Interviewer: A tryptophan, with a methionine and a phenylalanine nearby, marks this site on a glutathione transferase from Strongyloidea.

The target is: MVEQKHSYTLHYFDLRGRGEPIRLILEYYGVKYEDNRIAMDDWPKHKADAPLGQVPYLVVDEGKLTLSQTLAICRYLAKSVRPNFGGATKSDAARCDMYADAFMDLFSIGAKKDALFEQKYPNQMKTLEDHLNDNGGNNFVGKKTLWCDLVALCVLSLLEETKADILHNYPDLHKFYMNMRIRCNTSLTR

The starting minibinder is: MSRREEERLREEEQRLKREIWPIQIELEDELNDSSDPGDDPEIARLIRELRRLQRELEEVRRRRR

Modelled complex:
Amino acid sequence: MVEQKHSYTLHYFDLRGRGEPIRLILEYYGVKYEDNRIAMDDWPKHKADAPLGQVPYLVVDEGKLTLSQTLAICRYLAKSVRPNFGGATKSDAARCDMYADAFMDLFSIGAKKDALFEQKYPNQMKTLEDHLNDNGGNNFVGKKTLWCDLVALCVLSLLEETKADILHNYPDLHKFYMNMRIRCNTSLTR
Amino acid sequence: MSRREEERLREEEQRLKREIWPIQIELEDELNDSSDPGDDPEIARLIRELRRLQRELEEVRRRRR
């Protein structure tokens, strides 16, 4: 049986939020981890344990490494769990960073009042769709699923759940989303 | 359950998800940024509101099967 090199504990709340891309990366590659879902009432007594006083944070090898910040954690895992999952070249890695940041920007504006979201999201969605199509429509970077594609899946899933028919106006993003759900063999409707 | 009742429950689920997302993110931000999250009345209010909405969402989901 293949032995996993590192132990992982994710500390976050019992919600999808900013912790969900981390969970999806771990689950996509079948990485064993402890999903420590901190009760919000308990957070005050655990805040000092987090390296930046913030969730999500990841504890590796029982504390030999402890990281905060969603995308820093995602990037670390992408480089740690599979060869080239973070991008085979510096340029591919930079593009992964760019798309992950762009999708997290959509996440953040989607959490605001509808007026700001309605003003901003159409240009952002169309721009991301154009980039997807420029790369062939199946992945944002290269020819294989990279970690930015999983971040994209998480954000698009949340947008679809909270704004009916949003993906119908972006058919190539919608196709990508449906294909990524199949690849991940996961239910993001929880 | 009638077709109209199914549609009403679907719309209610979507409404609840839209209300929940901003509260989750505001609460995450407040919990992360507060120097004393255990003694913050606004954090306590947000937790109560989130729990209320989550219970409503679970009830709607149960009725939809």

How do they meet?

Designer: Mainly through the binder's first helix, whose L31 lies against that tryptophan, the target's W43. A loop and the second helix add contacts. All structures and binding effects here are computed predictions, not experimental findings.

Interviewer: The first candidate changes binder L to K at position 31. The leucine touches target F13, M40 and W43. Is predicted binding worse than for the running best, our starting design?

Designer: Yes, far worse. No reliable bound arrangement emerges, probably because a charge suits this nonpolar patch poorly.

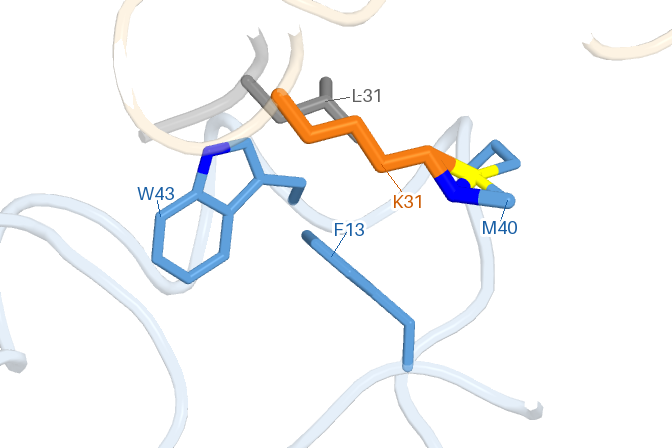
L to K at position 31 near target F13, M40 and W43, with the old side chain gray, the new orange and target residues blue. Throughout, dashed lines are the polar contacts of just the one model drawn; the description keeps to bonds found in a majority of the models.

Interviewer: Take L to F at position 27, where leucine rests on target M40. Which way does that push predicted binding?

Designer: It stays put. The ring also reaches target F13, but binder L31 loses M40, which may offset the gain.

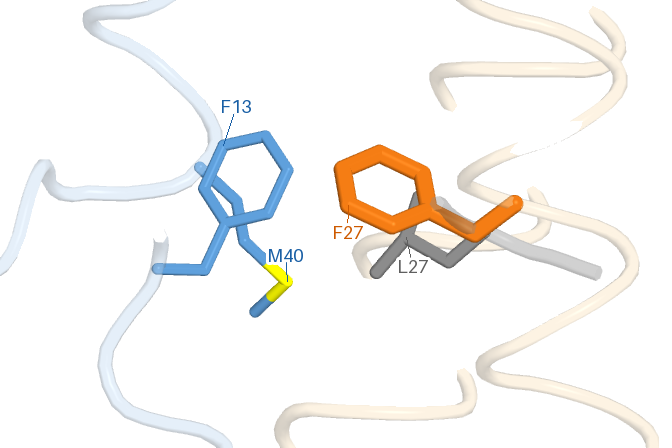
L to F at position 27, with target F13 and M40.

Interviewer: L50, in the second helix, also touches target M40. With L to P at position 50, is the modelled binding tighter or looser?

Designer: Looser. Proline makes no lasting contact, and binder W21 and P22 lose some of theirs. It likely distorts the helix.

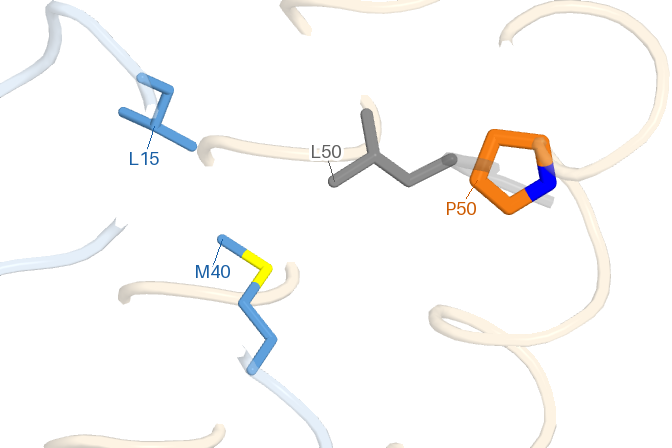
L to P at position 50, with target L15 and M40.

Interviewer: N32 touches target Q54 and hydrogen-bonds to K47 and the V55 backbone. Should N to F at position 32 bind worse?

Designer: Yes, far worse in the prediction, with no dependable placement on the target. Phenylalanine's side chain cannot hydrogen-bond, which may matter beside a polar backbone.

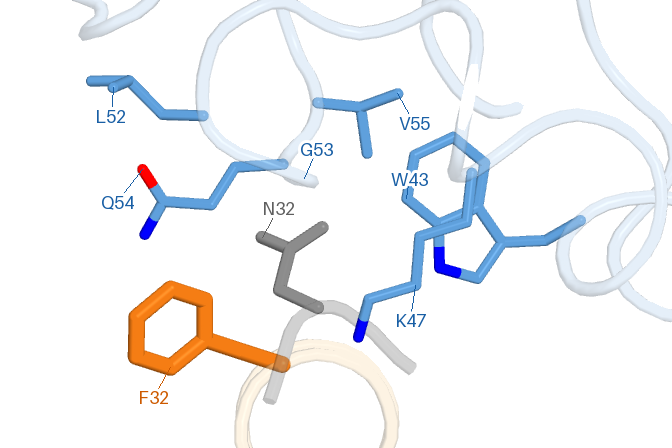
N to F at position 32, with target K47, Q54 and V55.

Interviewer: Is K to N at position 17, where lysine leans on target E161, likely to hurt?

Designer: No, it is predicted to help. Asparagine hydrogen-bonds to E161's backbone and touches target T162, so a short polar group seems to fit well. This becomes the running best.

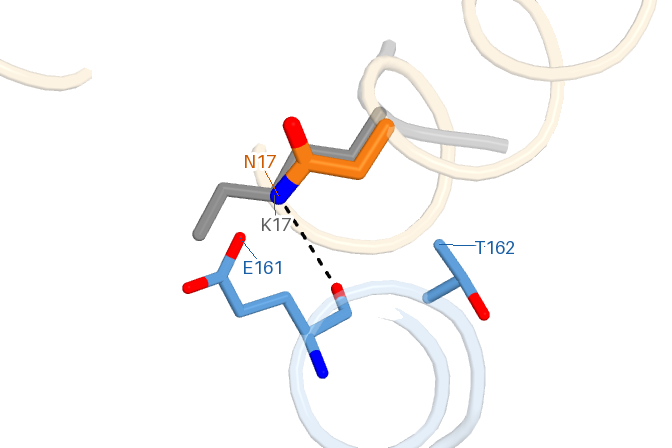
K to N at position 17, with target E161 and T162.

Interviewer: Now Q to T at position 14 with E to I at position 28. Q14 touches target A164; E28 touches target F13, hydrogen-bonds to Y12 and pairs with the target's R18. Sort the prediction: stronger, weaker or unchanged?

Designer: Stronger. T14 meets target T162 and K163, while I28 trades the polar bonds for nonpolar contact with F13 and L15. Either could be responsible, and both join the running best.

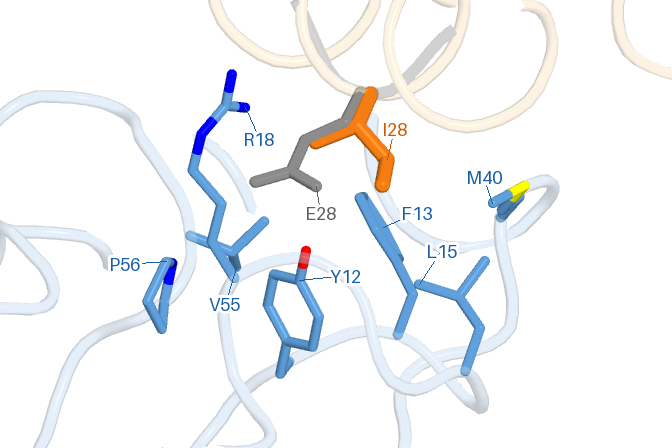
E to I at position 28, with target Y12, F13, L15 and R18.

Interviewer: Consider N to H at position 32, where asparagine meets target K47, Q54 and V55. Is predicted binding worse?

Designer: No, it's comparable. Histidine keeps both hydrogen bonds and adds target W43, though binder D29 loses a salt bridge. A ring apparently fits if it is polar. Asparagine stays.

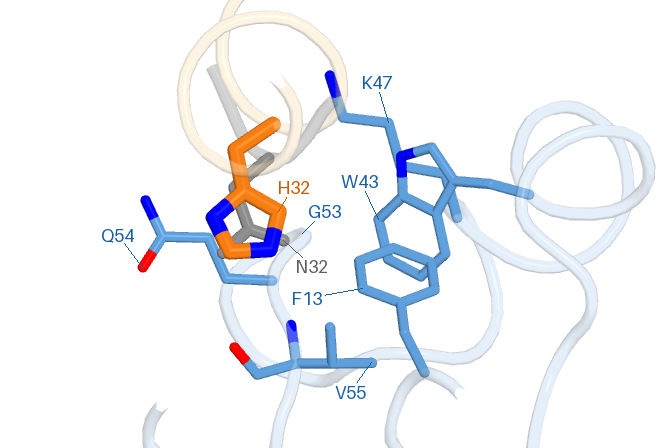
N to H at position 32, with target W43, K47, Q54 and V55.

Interviewer: Try R to Y at position 18 with W to E at position 21. Binder R18 pairs with target D114 and hydrogen-bonds to the G110 and K112 backbones; W21 nestles among target F107, A111, L158 and L159. Where does predicted binding go?

Designer: Sharply downward. Y18 moves to target E161 and A164, and E21 sits near E161's like charge. Losing either the polar network or the nonpolar packing could explain it.

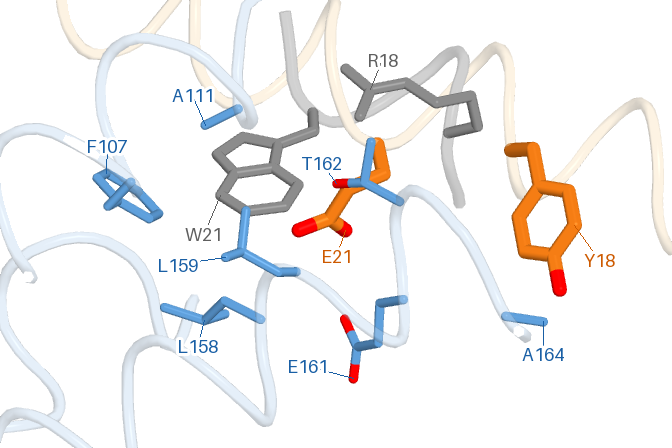
R to Y at position 18 and W to E at position 21, with target F107, L158, E161 and A164.

Interviewer: What about R to I at position 18 with P to E at position 22? The arginine has that network, and the proline touches target A111 and K112. Tighter or looser, as modelled?

Designer: Much looser. I18 touches only target K163, while E22 keeps A111 and hydrogen-bonds to the K113 backbone. The lost arginine is a plausible cause, but isn't isolated.

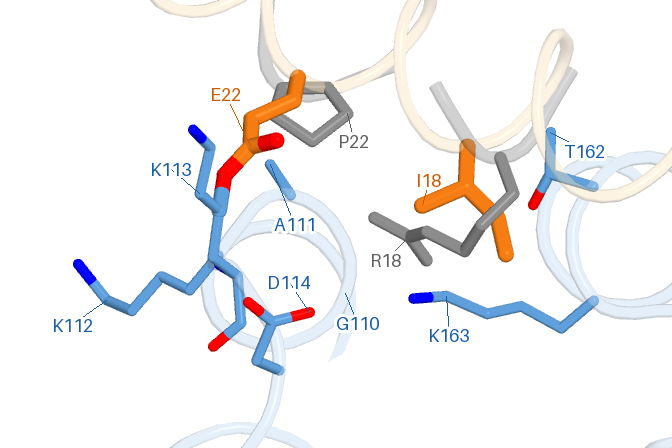
R to I at position 18 and P to E at position 22, with target A111, K113, D114 and K163.

Interviewer: Take L to I at position 27 with D to Y at position 29. L27 touches target M40, and D29 pairs with target R18. For deciding what to keep, should this bind worse?

Designer: Yes, the prediction is far worse. I27 retains M40, Y29 makes a hydrogen bond in place of the salt bridge, and binder P37 loses target W43. These modest changes don't fully explain the drop.

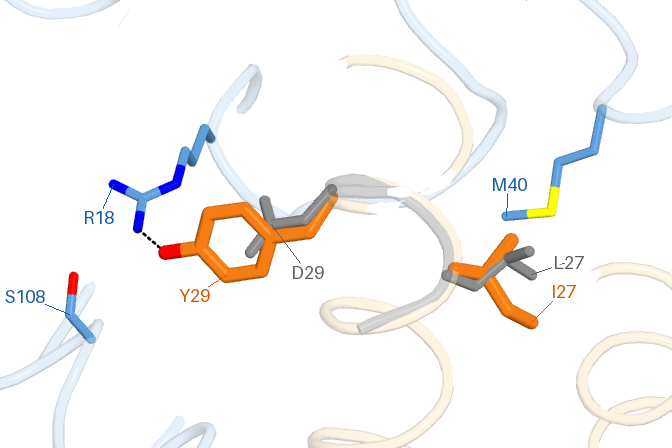
L to I at position 27 and D to Y at position 29, with target R18 and M40.

Interviewer: Is L to W at position 31, where leucine meets target F13, M40 and W43, likely to hurt?

Designer: Yes, a large loss is predicted. Tryptophan leaves F13 and M40 for target H46, Q54 and V55. The binder shifts, and its T14 and N17 lose contacts, suggesting the ring is too big.

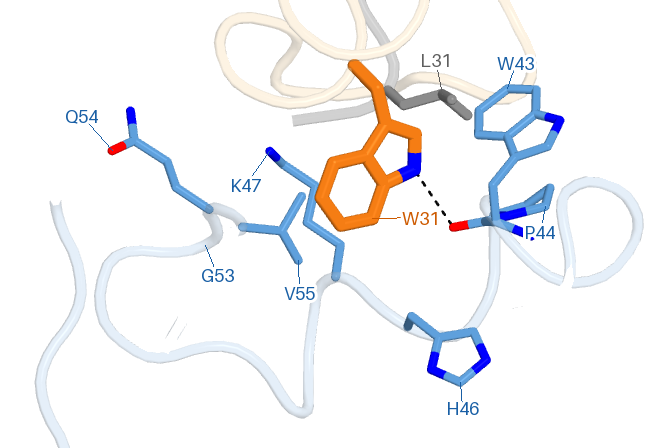
L to W at position 31, with target W43, H46, Q54 and V55.

Interviewer: Next is R to E at position 18 with I to N at position 25. The arginine pairs with target D114, and the isoleucine touches target F107 and A111. Stronger, weaker or unchanged?

Designer: Much weaker, as computed. E18 keeps only target T162, and N25 only A111. An acid near D114 is probably unwelcome, though either mutation may contribute.

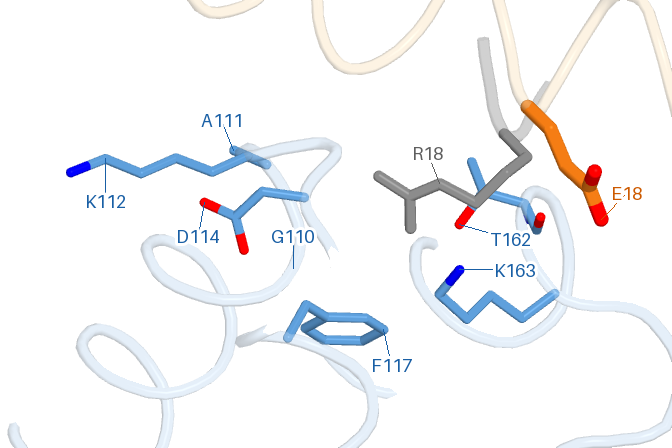
R to E at position 18, with target D114, F117 and T162.

Interviewer: L50 now only grazes target M40. Does L to R at position 50 worsen predicted binding?

Designer: No, they're comparable. Arginine rests on M40, presumably through its long carbon chain. Leucine stays.

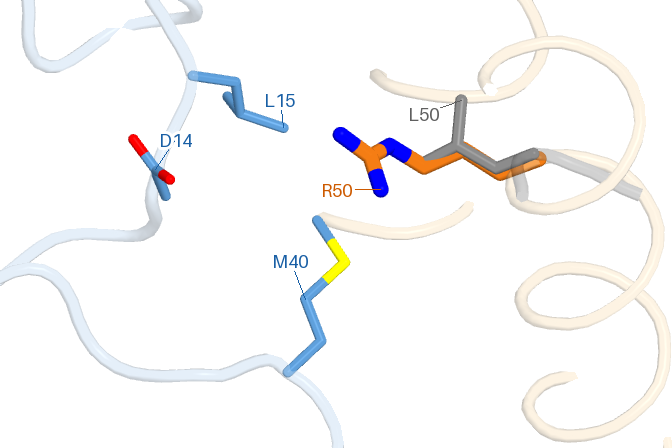
L to R at position 50, with target D14, L15 and M40.

Interviewer: R51 forms a salt bridge with target D41. Where does R to K at position 51 push predicted binding?

Designer: Nowhere. Lysine keeps the bridge, so either positive side chain seems adequate. Arginine stays.

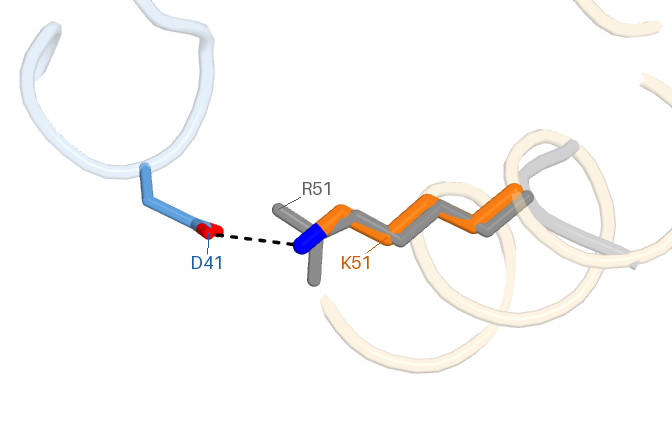
R to K at position 51, with target D41.

Interviewer: In the loop, take S to V at position 34 with G to K at position 38. S34 skims target K47, and G38 skims target P44. Is the expected binding tighter or looser?

Designer: Far looser. V34's backbone hydrogen-bonds to K47, K38 still only brushes P44, and binder P37 loses target W43. The contacts explain little; perhaps the loop needs small or flexible residues.

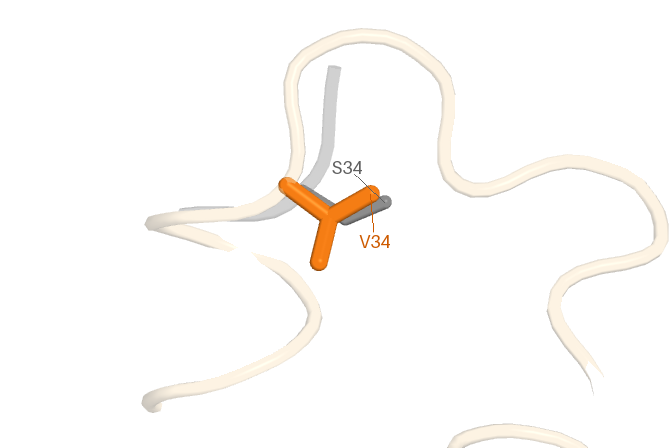
S to V at position 34, with no target residue close enough to draw.

Interviewer: Should I to E at position 25, where isoleucine touches target F107 and A111, bind worse than the running best?

Designer: No, it is predicted to bind better. Glutamate keeps both contacts and takes over the salt bridge to target R18 from binder D29. Combining packing with charge pairing probably helps. This is the new running best.

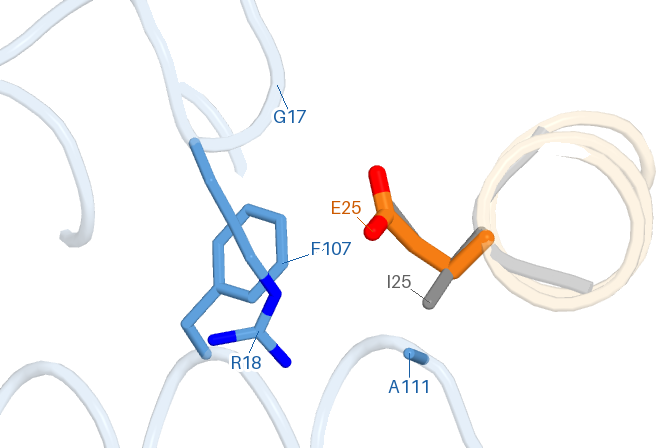
I to E at position 25, with target R18, F107 and A111.

Interviewer: Is L to F at position 31, again replacing the leucine against target F13, M40 and W43, likely to hurt?

Designer: Yes, binding is predicted to weaken. The ring keeps all three neighbours, but the backbone hydrogen bond to W43 goes, and binder I28 loses target L15. Extra bulk may crowd the patch.

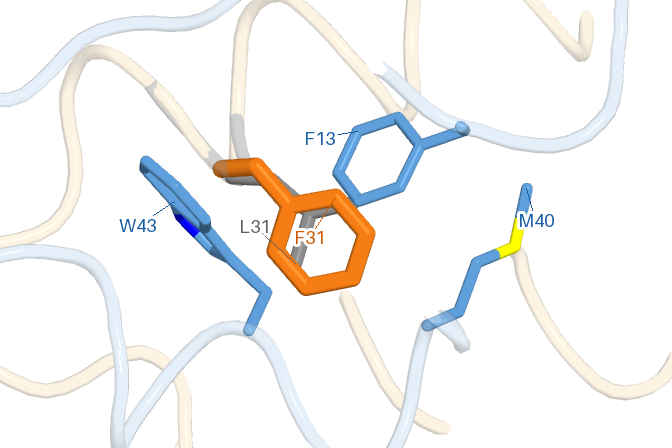
L to F at position 31, with target F13, M40 and W43.

Interviewer: Which design is best overall?

Designer: The one carrying T14, N17, E25 and I28, predicted to bind far better than the start, with a confidently modelled interface.

Its sequence is: MSRREEERLREEETRLNREIWPIQEELIDELNDSSDPGDDPEIARLIRELRRLQRELEEVRRRRR

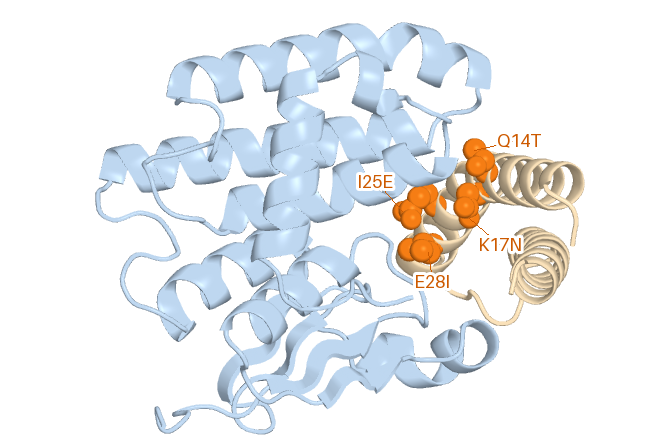
The final complex, with the target pale blue, the binder pale orange and side chains differing from the start as orange spheres.

Interviewer: What does this target want from a binder?

Designer: The predictions favor two nonpolar anchors on the first helix: leucine at 31 against target F13, M40 and W43, and tryptophan at 21 against F107, L158 and L159. Around them, they favor arginine at 18 for target D114, asparagine at 17 for the E161 backbone, glutamate at 25 for target R18, and asparagine or histidine at 32 for the V55 backbone. Threonine at 14 and isoleucine at 28 are supported only as a pair, and the case for 18 and 21 also rests on double mutations.

There is latitude at 27 for phenylalanine, at 50 for arginine and at 51 for lysine. The predictions disfavor lysine or large rings at 31, phenylalanine at 32, proline at 50, and the paired mutations at 27 and 29 or at 34 and 38.